The starting design is an antibody Fv modelled against ribonuclease P protein component 1 from Saccharolobus solfataricus, with its heavy CDR3 loop at the centre of the interface. Every structure and every effect on binding here is a computational call, not a measurement.

Target: MILDYINSRIKILWYTDPFLISREGVIVLETEKTFLIKLEEKNKFIRIFKAHGIFEITFKGKSFIIAGYKLVRKPWKRI

Starting design: VH: QVQLVQSGAEVKKPGASVKVSCKASGYDLEYYSMHWVRQAPGQGLEWMGYIDFFDGEIKYNEKFKGKATMTSDTSASTAYMELSSLRSDDTAVYYCARNRETFNDLQYWGQGTTVTVSS VL: DIVMTQSPSTLSASVGDRVTITCKASQSVDTDLAWYQQKPGKAPKLLISDADYLMSGVPSRFSGSGSGTEFTLTISSLQPDDFATYFCQQVYSTPFTFGQGTKLEIK

The two are predicted to dock like this:
């Protein structure tokens, strides 16, 4: 729960909803399974599921490509 | 192939109840919501509410609170809508519909269930 | 509730015509507007999402535009398969209300 990508840029390289493919934005909120992003070319905030996409994230000037399921954090010992 | 298959037509008398089922297949339910929409004969479409399978939220159109009860059986991939205290003006086709993942517009629709309420 | 008003209620047109259907919202719905086509005895079919995004498999002669309170659905060259009833729906806030429908008739 400590590391988050808030304010990182995100490019959606692939997603289950084709509307999002190739769109870019800024991560404004992160939960265990989701990002809330502000789309760059629309005045719109959308929730996306980490498990449903492949993303290019730019964090502190460094870019990396990751399958979003690898960013899903499971509840630790709370269970 | 996403499919929504609804239960068959029902004829009911005033005061009875009816439970319409909507069996989903071809997708992972937990990422979507199931909406219910009615269409009275010769009329337009009315949104009734949804169950969001991701977080379990249930939202009703206030017009149908107390009339409609939406439930689900996730293990059976089935959503239900029960209408109680039926009146003749509840006669309509009732659709289940799945949202488009990113938005709440309705991408996939069941075939509809005709409910007829007559004395 | 946000009231969605379509115009016209009925539209008569010929094959090959350009057709425009208007949907007005009683308050801003940003771009959270969908368009549906419904043929008799069938469920509605989603044509356009987010005001202007054409769904996969929908012919390119269909287009949508608008934001805020005014939206249009345009069919650039009407085909026989396009005679149906068209609905808009706002998905900005619950209840997600539909317009009353526009029946598109031959002639």
């Amino acid at each position: 729960m400590i590391l988050d990508y808030i304010n990182s840029r995100i490019k959606i390289l692939w997603y289950t909803d084709p509307f999002l493919i190739s769109r870019e934005g800024v991560i404004v909120l992160e939960t265990e399974k989701t990002f809330l992003i502000k789309l760059e070319e629309k005045n719109k905030f959308i929730r996306i599921f980490k498990a449903h996409g492949i993303f290019e994230i730019t964090f502190k000037g460094k870019s990396f490509i990751i399958a979003g399921y690898k960013l899903v954090r499971k509840p630790w010992k709370r269970i | 192939q996403v499919q929504l298959v609804q239960s068959g037509a029902e004829v009911k008398k005033p005061g009875a109840s009816v439970k319409v089922s909507c069996k989903a297949s071809g997708y992972d339910l937990e990422y979507y919501s199931m909406h219910w929409v009615r269409q009275a004969p010769g009329q337009g479409l009315e949104w009734m509410g949804y169950i969001d399978f991701f977080d379990g939220e249930i939202k009703y159109n206030e017009k149908f609170k107390g009339k409609a009860t939406m439930t689900s059986d996730t293990s059976a991939s089935t959503a239900y809508m029960e209408l109680s205290s039926l009146r003749s003006d509840d006669t309509a086709v009732y659709y289940c519909a799945r949202n488009r993942e990113t938005f709440n517009d309705l991408q996939y629709w069941g075939q509809g269930t005709t409910v007829t309420v007559s004395s | 509730d946000i009231v969605m008003t379509q115009s016209p209620s009925t539209l008569s047109a010929s094959v090959g015509d350009r057709v425009t259907i208007t949907c007005k919202a009683s308050q801003s719905v940003d771009t959270d507007l969908a368009w549906y086509q419904q043929k008799p005895g069938k469920a509605p079919k989603l044509l356009i999402s987010d005001a202007d995004y054409l769904m996969s498999g929908v012919p390119s002669r269909f287009s949508g535009s608008g934001s805020g309170t005014e939206f249009t659905l345009t069919i650039s060259s009407l085909q026989p398969d396009d005679f149906a009833t068209y609905f808009c729906q706002q998905v900005y806030s619950t209840p997600f209300t539909f317009g009353q429908g526009t029946k598109l008739e031959i002639k």

Numbering runs sequentially along each chain and follows no antibody scheme. Binder residues are marked heavy or light, and all others belong to the target.

In heavy CDR3, heavy R100 forms a salt bridge with target D17, heavy E101 and heavy T102 hydrogen-bond to the surrounding surface, and heavy F103 rests on target F19 and K44. To one side, heavy Y31 and heavy F54 both lie against target F49, a strand residue. To the other, light Y53 meets target F19 in a helix, while light D32 and light D50 pair with target K44. Each step makes substitutions in the parent, the best design up to that point.

Step 1 is heavy E101Q+T102V. The glutamate hydrogen-bonds to target Y15, T16 and H52 and touches F49, and the threonine hydrogen-bonds to D17 and touches L20 and I46. With this pair, the binder is predicted to grip the target slightly better, and the variant becomes the parent. Heavy Q101 keeps the bonds to Y15 and H52 and the F49 contact, while heavy V102 sits against D17 and L20 without hydrogen bonds. Removing a negative charge near target D17 may help, but neither substitution is tested alone.

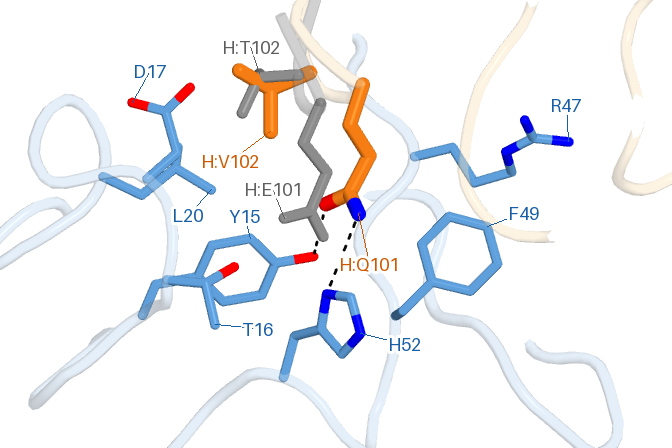
Heavy E101Q+T102V, with old side chains in gray, new ones in orange and target residues, including Y15, D17, L20 and H52, in blue. Throughout, dashed lines are the polar contacts of just the one model drawn; the text goes by what most predictions agree on, which may be fewer bonds.

Step 2, heavy R100N, replaces the arginine that pairs with target D17. For this substitution, the model expects binding to fall sharply, and the parent stays. The variant cannot be placed reliably on the target, so its contacts are unknown. A short, neutral asparagine probably cannot stand in for a long, positive side chain reaching an aspartate.

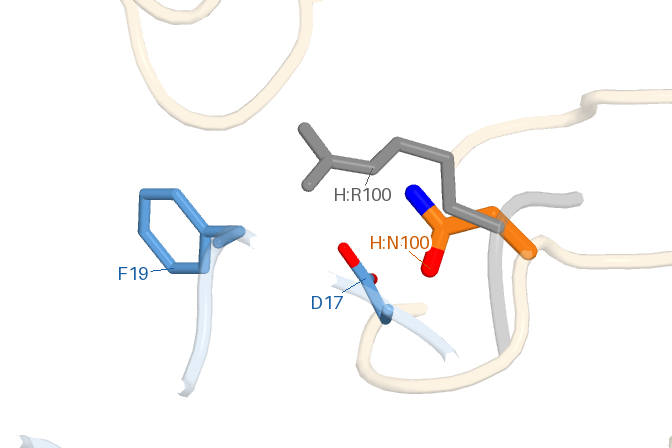
Heavy R100N beside target D17 and F19.

Step 3 is heavy Y31Q in CDR1, where the tyrosine lies against target F49 and H52. Under this substitution, predicted affinity goes down, so it is dropped. The glutamine still touches F49 and hydrogen-bonds to H52, but heavy Q101 loses its own bond to H52. The hydrogen bond from light T31 to K44 and the salt bridge from light D52 to K42 also go. A broad ring likely suits this aromatic patch better than a flexible amide.

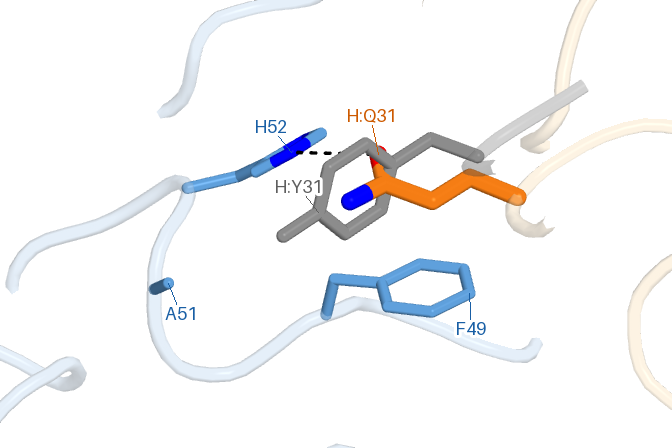
Heavy Y31Q with target F49, A51 and H52.

Step 4, heavy Y31H+F54L, changes both rings that flank target F49. The tyrosine also touches H52, and the phenylalanine, in CDR2, touches T34 and R47. Compared with the parent, the pair produces looser modelled binding and is not kept. Heavy H31 retains both neighbours and adds a hydrogen bond to H52, while heavy L54 reaches only F49, and heavy D52 loses its salt bridge with R47. Smaller side chains may cover this surface less well, though the cost cannot be assigned to either one.

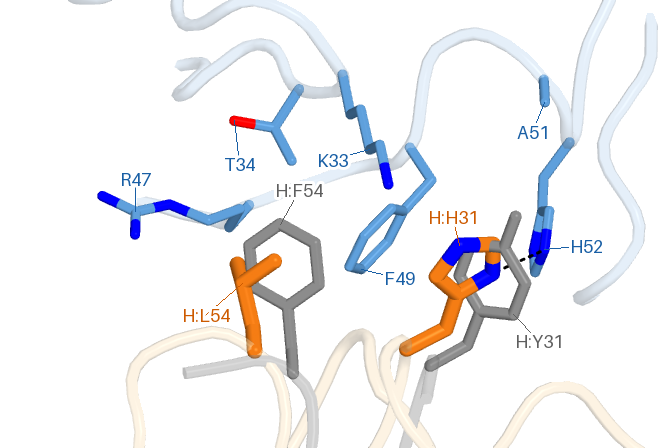
Heavy Y31H+F54L near target T34, R47, F49 and H52.

Step 5 combines heavy F54D + light Y53S. The phenylalanine contacts target T34, R47 and F49, and the tyrosine, in light CDR2, rests on F19. The binder is now predicted to bind far less readily, and the parent stands. Heavy D54 finds no lasting contact, light S53 still touches F19, and heavy D52 again parts from R47. Losing ring surface on both sides is a plausible cause, as is adding an acid to an already acidic heavy loop.

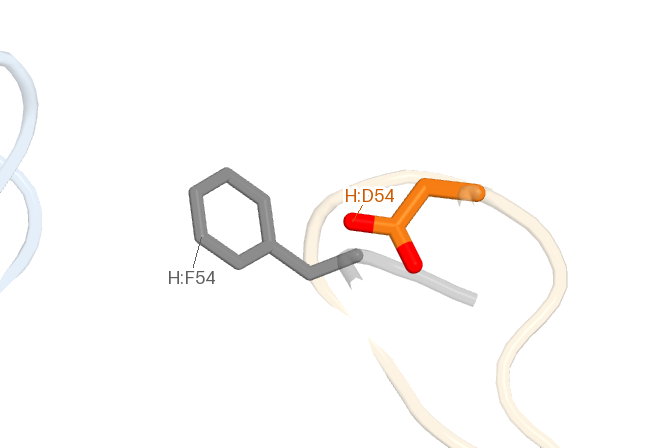
Heavy F54D, with the old binder laid onto the new pose and no target residue close enough to draw.

Step 6 is heavy F103L, at the CDR3 position that leans on target F19 and K44. If this substitution is made, the binder is expected to bind slightly better, and it is carried forward. Leucine keeps both contacts, heavy V102 gains target Y15, and heavy D55 forms a salt bridge with R47. The smaller hydrophobic side chain may do the same job while letting the loop settle more comfortably.

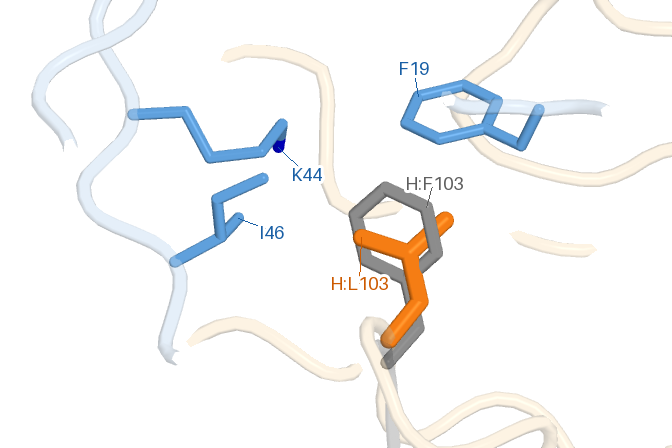
Heavy F103L among target F19, K44 and I46.

Step 7, heavy Q101V, replaces the glutamine that hydrogen-bonds to target Y15 and H52 and touches F49. With valine here, the predicted grip is far worse, and glutamine stays. The valine lies against Y15, D17 and F49, but its side chain cannot hydrogen-bond. Heavy D55 also loses R47, and heavy L103 loses K44. This site appears to need a polar group with enough reach, which nonpolar contact does not replace.

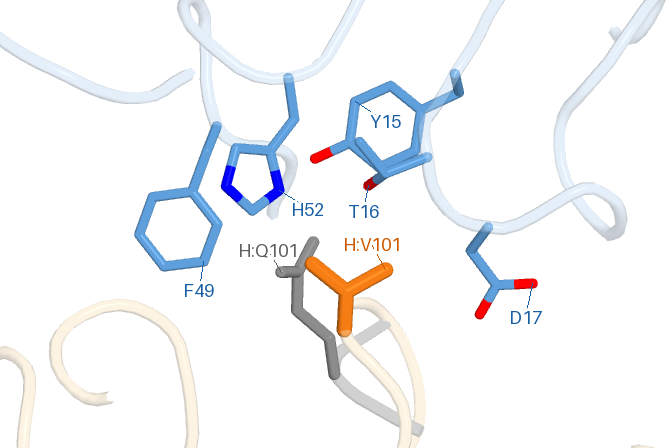
Heavy Q101V with target Y15, D17, F49 and H52.

Step 8, heavy Q101E+V102T, restores the starting residues at both positions. In the parent, the glutamine bonds to target Y15 and H52, and the valine touches Y15, D17 and L20. For this pair, the model expects binding to hold about level, and the parent is retained. Hydrogen bonds return from heavy E101 to T16 and from heavy T102 to D17, while heavy D55 loses R47 and heavy L103 loses K44. These changes may cancel, suggesting that the small advantage in step 1 depends on the surrounding residues.

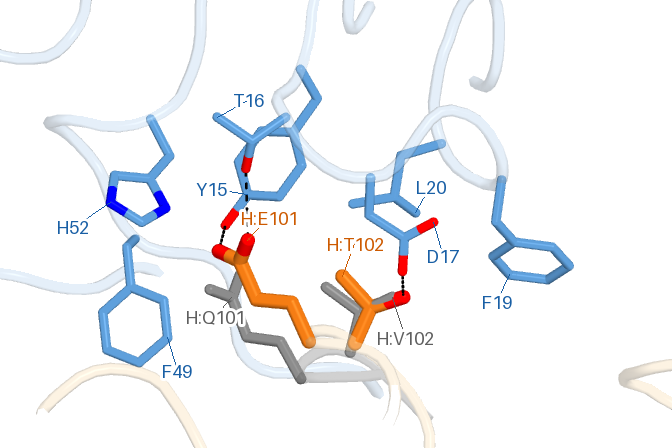
Heavy Q101E+V102T alongside target Y15, T16, D17, L20 and H52.

Step 9 is heavy R100Y, again at the arginine paired with target D17. Under this substitution, computed affinity goes down steeply, and it is discarded. No dependable pose emerges from which to read contacts. Since a bulky neutral residue fares as poorly as a small one, the positive charge is likely what matters.

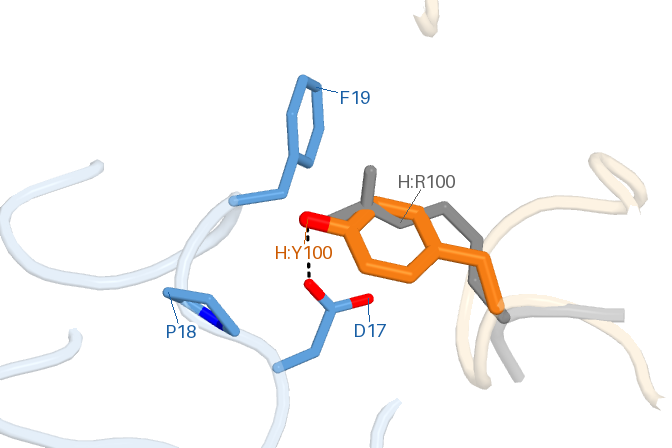
Heavy R100Y near target D17, P18 and F19.

Step 10 tries heavy Y31Q in the parent that now carries heavy L103, where the tyrosine still meets target F49 and H52. Relative to that parent, it produces much looser predicted binding and is set aside. Glutamine again touches F49 and bonds to H52. Some contacts form elsewhere, but heavy D52 loses R47 and heavy F54 comes away from K33 and T34. The tyrosine ring may help seat the wider interface, since other contacts slip both times glutamine replaces it.

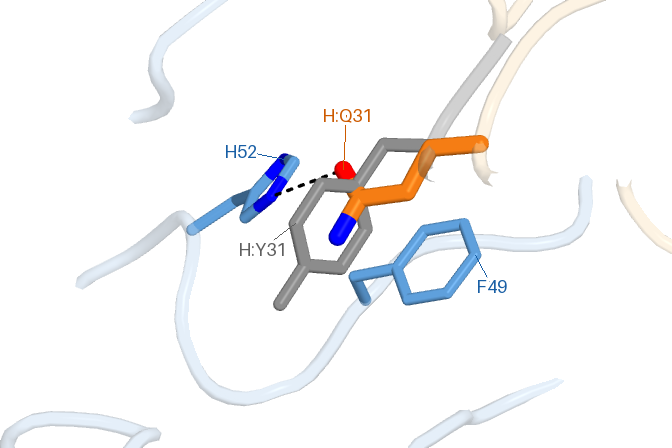
Heavy Y31Q against target F49 and H52.

Step 11 is heavy V102T+L103F. The valine contacts target Y15, D17 and L20, and the leucine contacts F19 and K44. So changed, the binder is modelled as binding less readily, and the parent remains. Heavy T102 touches L20 and I48 without bonding to D17, heavy F103 lies on F19, L20 and I46, and light D50 loses its salt bridge with K44. The larger ring may shift the loop, in keeping with step 6, though the threonine could contribute too.

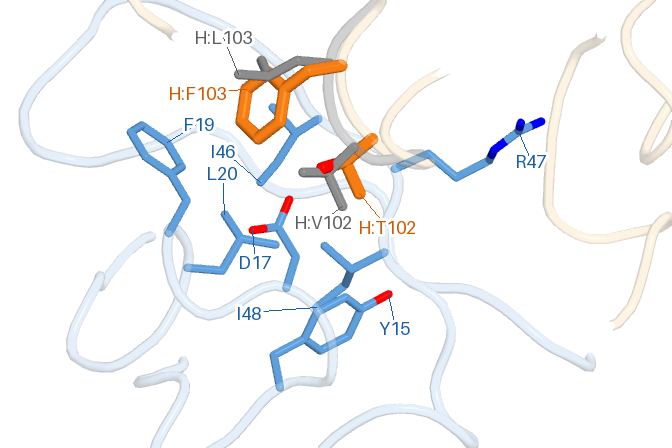
Heavy V102T+L103F among target D17, F19, L20, I46 and I48.

Step 12, heavy L106V, alters a CDR3 residue that has no persistent contact with the target. If valine goes in, the binder is predicted to bind slightly better, and this becomes the parent. The valine makes no steady contact either, so the contacts do not explain the gain. An indirect effect on loop shape is possible.

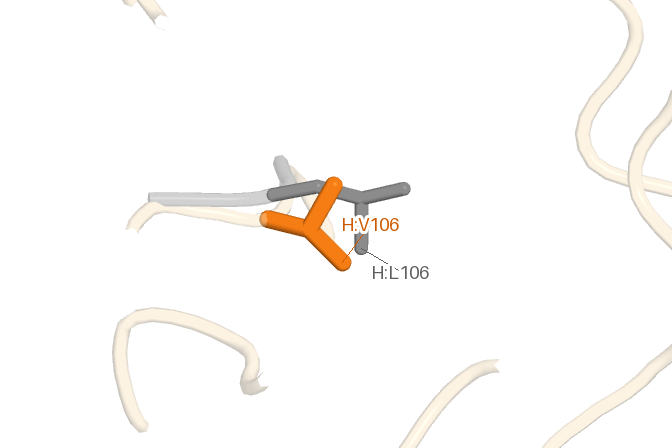
Heavy L106V, with no target residue near enough to be shown.

Step 13 pairs heavy F54T + light D30S. The phenylalanine lies on target K33, T34 and F49, and the aspartate, in light CDR1, only grazes N43. With both substitutions, the modelled grip is about the same, and neither is adopted. Heavy T54 keeps F49 and hydrogen-bonds to R47, which loses its salt bridges with heavy D52 and heavy D55. Light S30 has no stable partner, but light D50 gains a backbone hydrogen bond with K42. The new bonds may offset the losses, so a ring at heavy 54 seems dispensable in this setting.

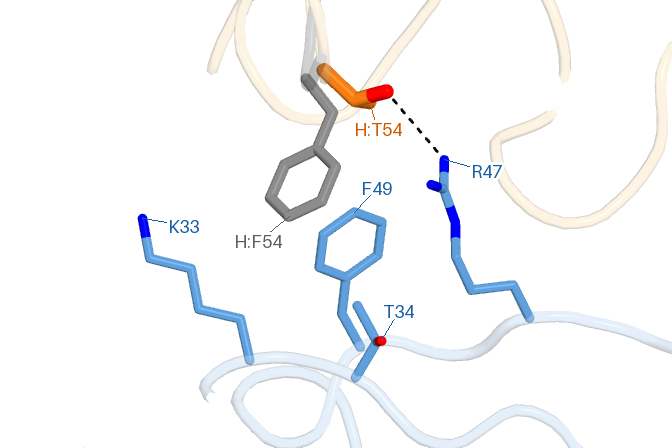
Heavy F54T with target K33, T34, R47 and F49.

Step 14 is heavy L29M+N99D, in CDR1 and CDR3, where neither old residue consistently touches the target. For this pair, the model expects binding to rise slightly, and both substitutions join the parent. The new residues also lack steady target contacts, which leaves the gain unexplained and the share of each unknown.

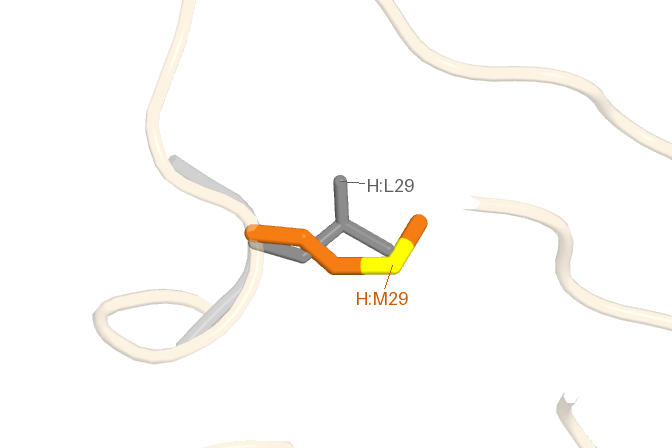
Heavy L29M, with no target residue within drawing range.

Step 15, light Y53W, replaces a tyrosine that rests on target F19 and hydrogen-bonds to its backbone. Under this substitution, predicted affinity holds roughly steady, and the tyrosine stays. Tryptophan gives up that bond but spreads over P18 as well as F19, and light D30 gains a hydrogen bond to N43. Broader nonpolar contact may make up for the missing hydroxyl.

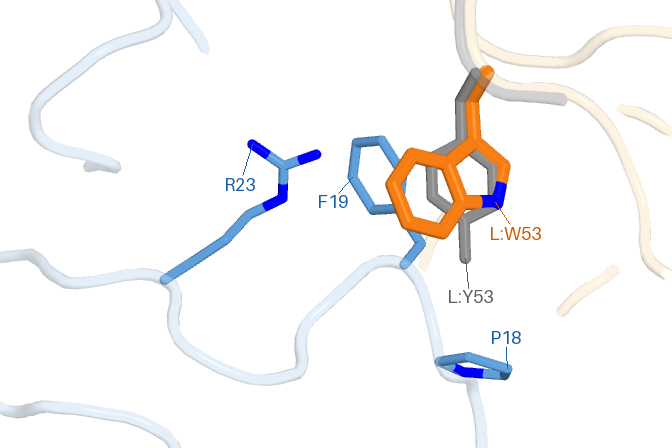
Light Y53W beside target P18, F19 and R23.

Step 16 is heavy F54W + light D30S. Here the phenylalanine touches target T34 and F49, and the aspartate just brushes N43. Against the parent, the pair produces looser computed binding and is left behind. Heavy W54 lies on R47 and F49, while light S30 has no regular contact. Heavy D52 and heavy D55 lose their bridges to R47, and heavy L103 loses K44. Step 13 shares the light substitution, so suspicion falls on the tryptophan, although the parents differ. Unlike threonine, it gives R47 no hydrogen bond in place of the lost bridges.

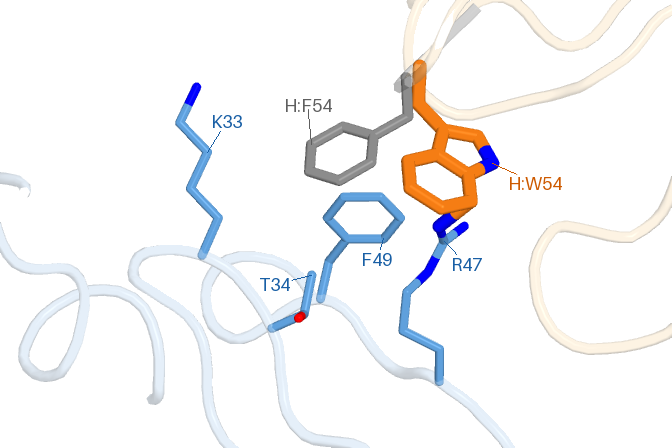
Heavy F54W near target K33, T34, R47 and F49.

Step 17 combines heavy Q101T + light Y53M. The glutamine bonds to target Y15 and H52 and touches F49, while the tyrosine contacts F19 and bonds to its backbone. If both are replaced, the binder is expected to bind worse, so the parent is kept. Heavy T101 touches only F49, and light M53 lies on P18 and F19, with those hydrogen bonds gone. Threonine is probably too short to reach Y15 and H52, which fits step 7, but the methionine may share the cost.

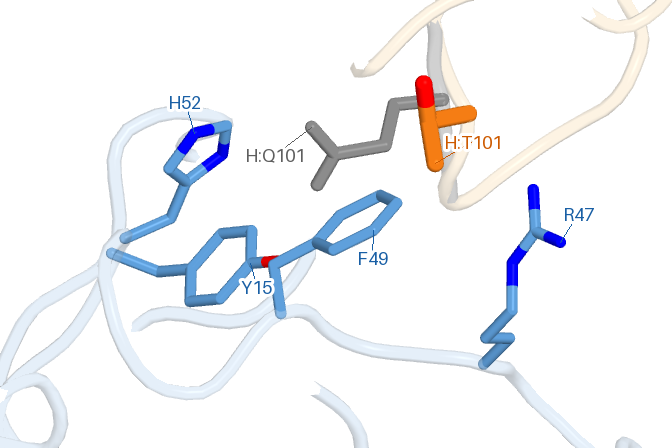
Heavy Q101T with target Y15, R47, F49 and H52.

The best design overall comes from step 14 and carries heavy L29M+N99D+E101Q+T102V+F103L+L106V, with the light chain unchanged. Although each accepted step is slight, it is predicted to bind far better than the start. Confidence in its modelled interface is moderate.

Final design: VH: QVQLVQSGAEVKKPGASVKVSCKASGYDMEYYSMHWVRQAPGQGLEWMGYIDFFDGEIKYNEKFKGKATMTSDTSASTAYMELSSLRSDDTAVYYCARDRQVLNDVQYWGQGTTVTVSS VL: DIVMTQSPSTLSASVGDRVTITCKASQSVDTDLAWYQQKPGKAPKLLISDADYLMSGVPSRFSGSGSGTEFTLTISSLQPDDFATYFCQQVYSTPFTFGQGTKLEIK

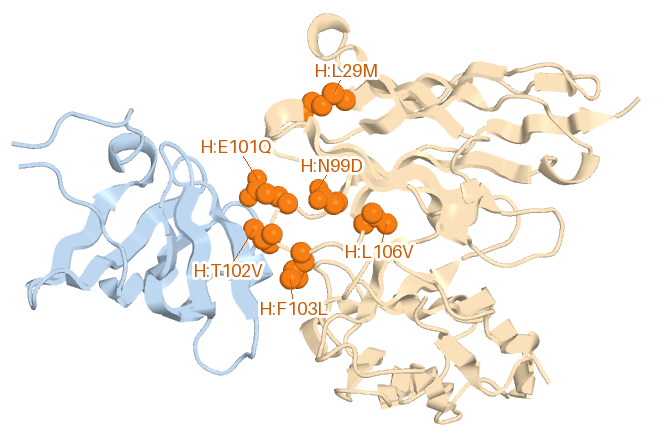
The whole final complex, with the target in pale blue, the binder in pale orange and side chains that differ from the start as orange spheres.

The predictions favor a binder that keeps arginine at heavy 100 for target D17, tyrosine at heavy 31 against F49 and H52, and a long polar side chain, glutamine or glutamate, at heavy 101 for Y15 and H52. Beside these, they accept valine or threonine at heavy 102 near L20 and slightly prefer leucine to phenylalanine at heavy 103, on F19 and K44. Either tyrosine or tropyslot-sized aromatic tryptophan serves at light 53 over F19. Heavy 54 works as phenylalanine on F49, with threonine a possible alternative. Acidic residues meet the target's basic side chains: heavy D52 and heavy D55 at R47, light D32 at K44, and light D50 at K42 and K44. Small gains can also come from loop positions outside the contact surface.

The predictions most clearly disfavor a neutral residue at heavy 100, valine at heavy 101 and glutamine at heavy 31. On the weaker evidence of paired substitutions, they also argue against threonine at heavy 101, aspartate, leucine or tryptophan at heavy 54, and giving up the ring at light 53.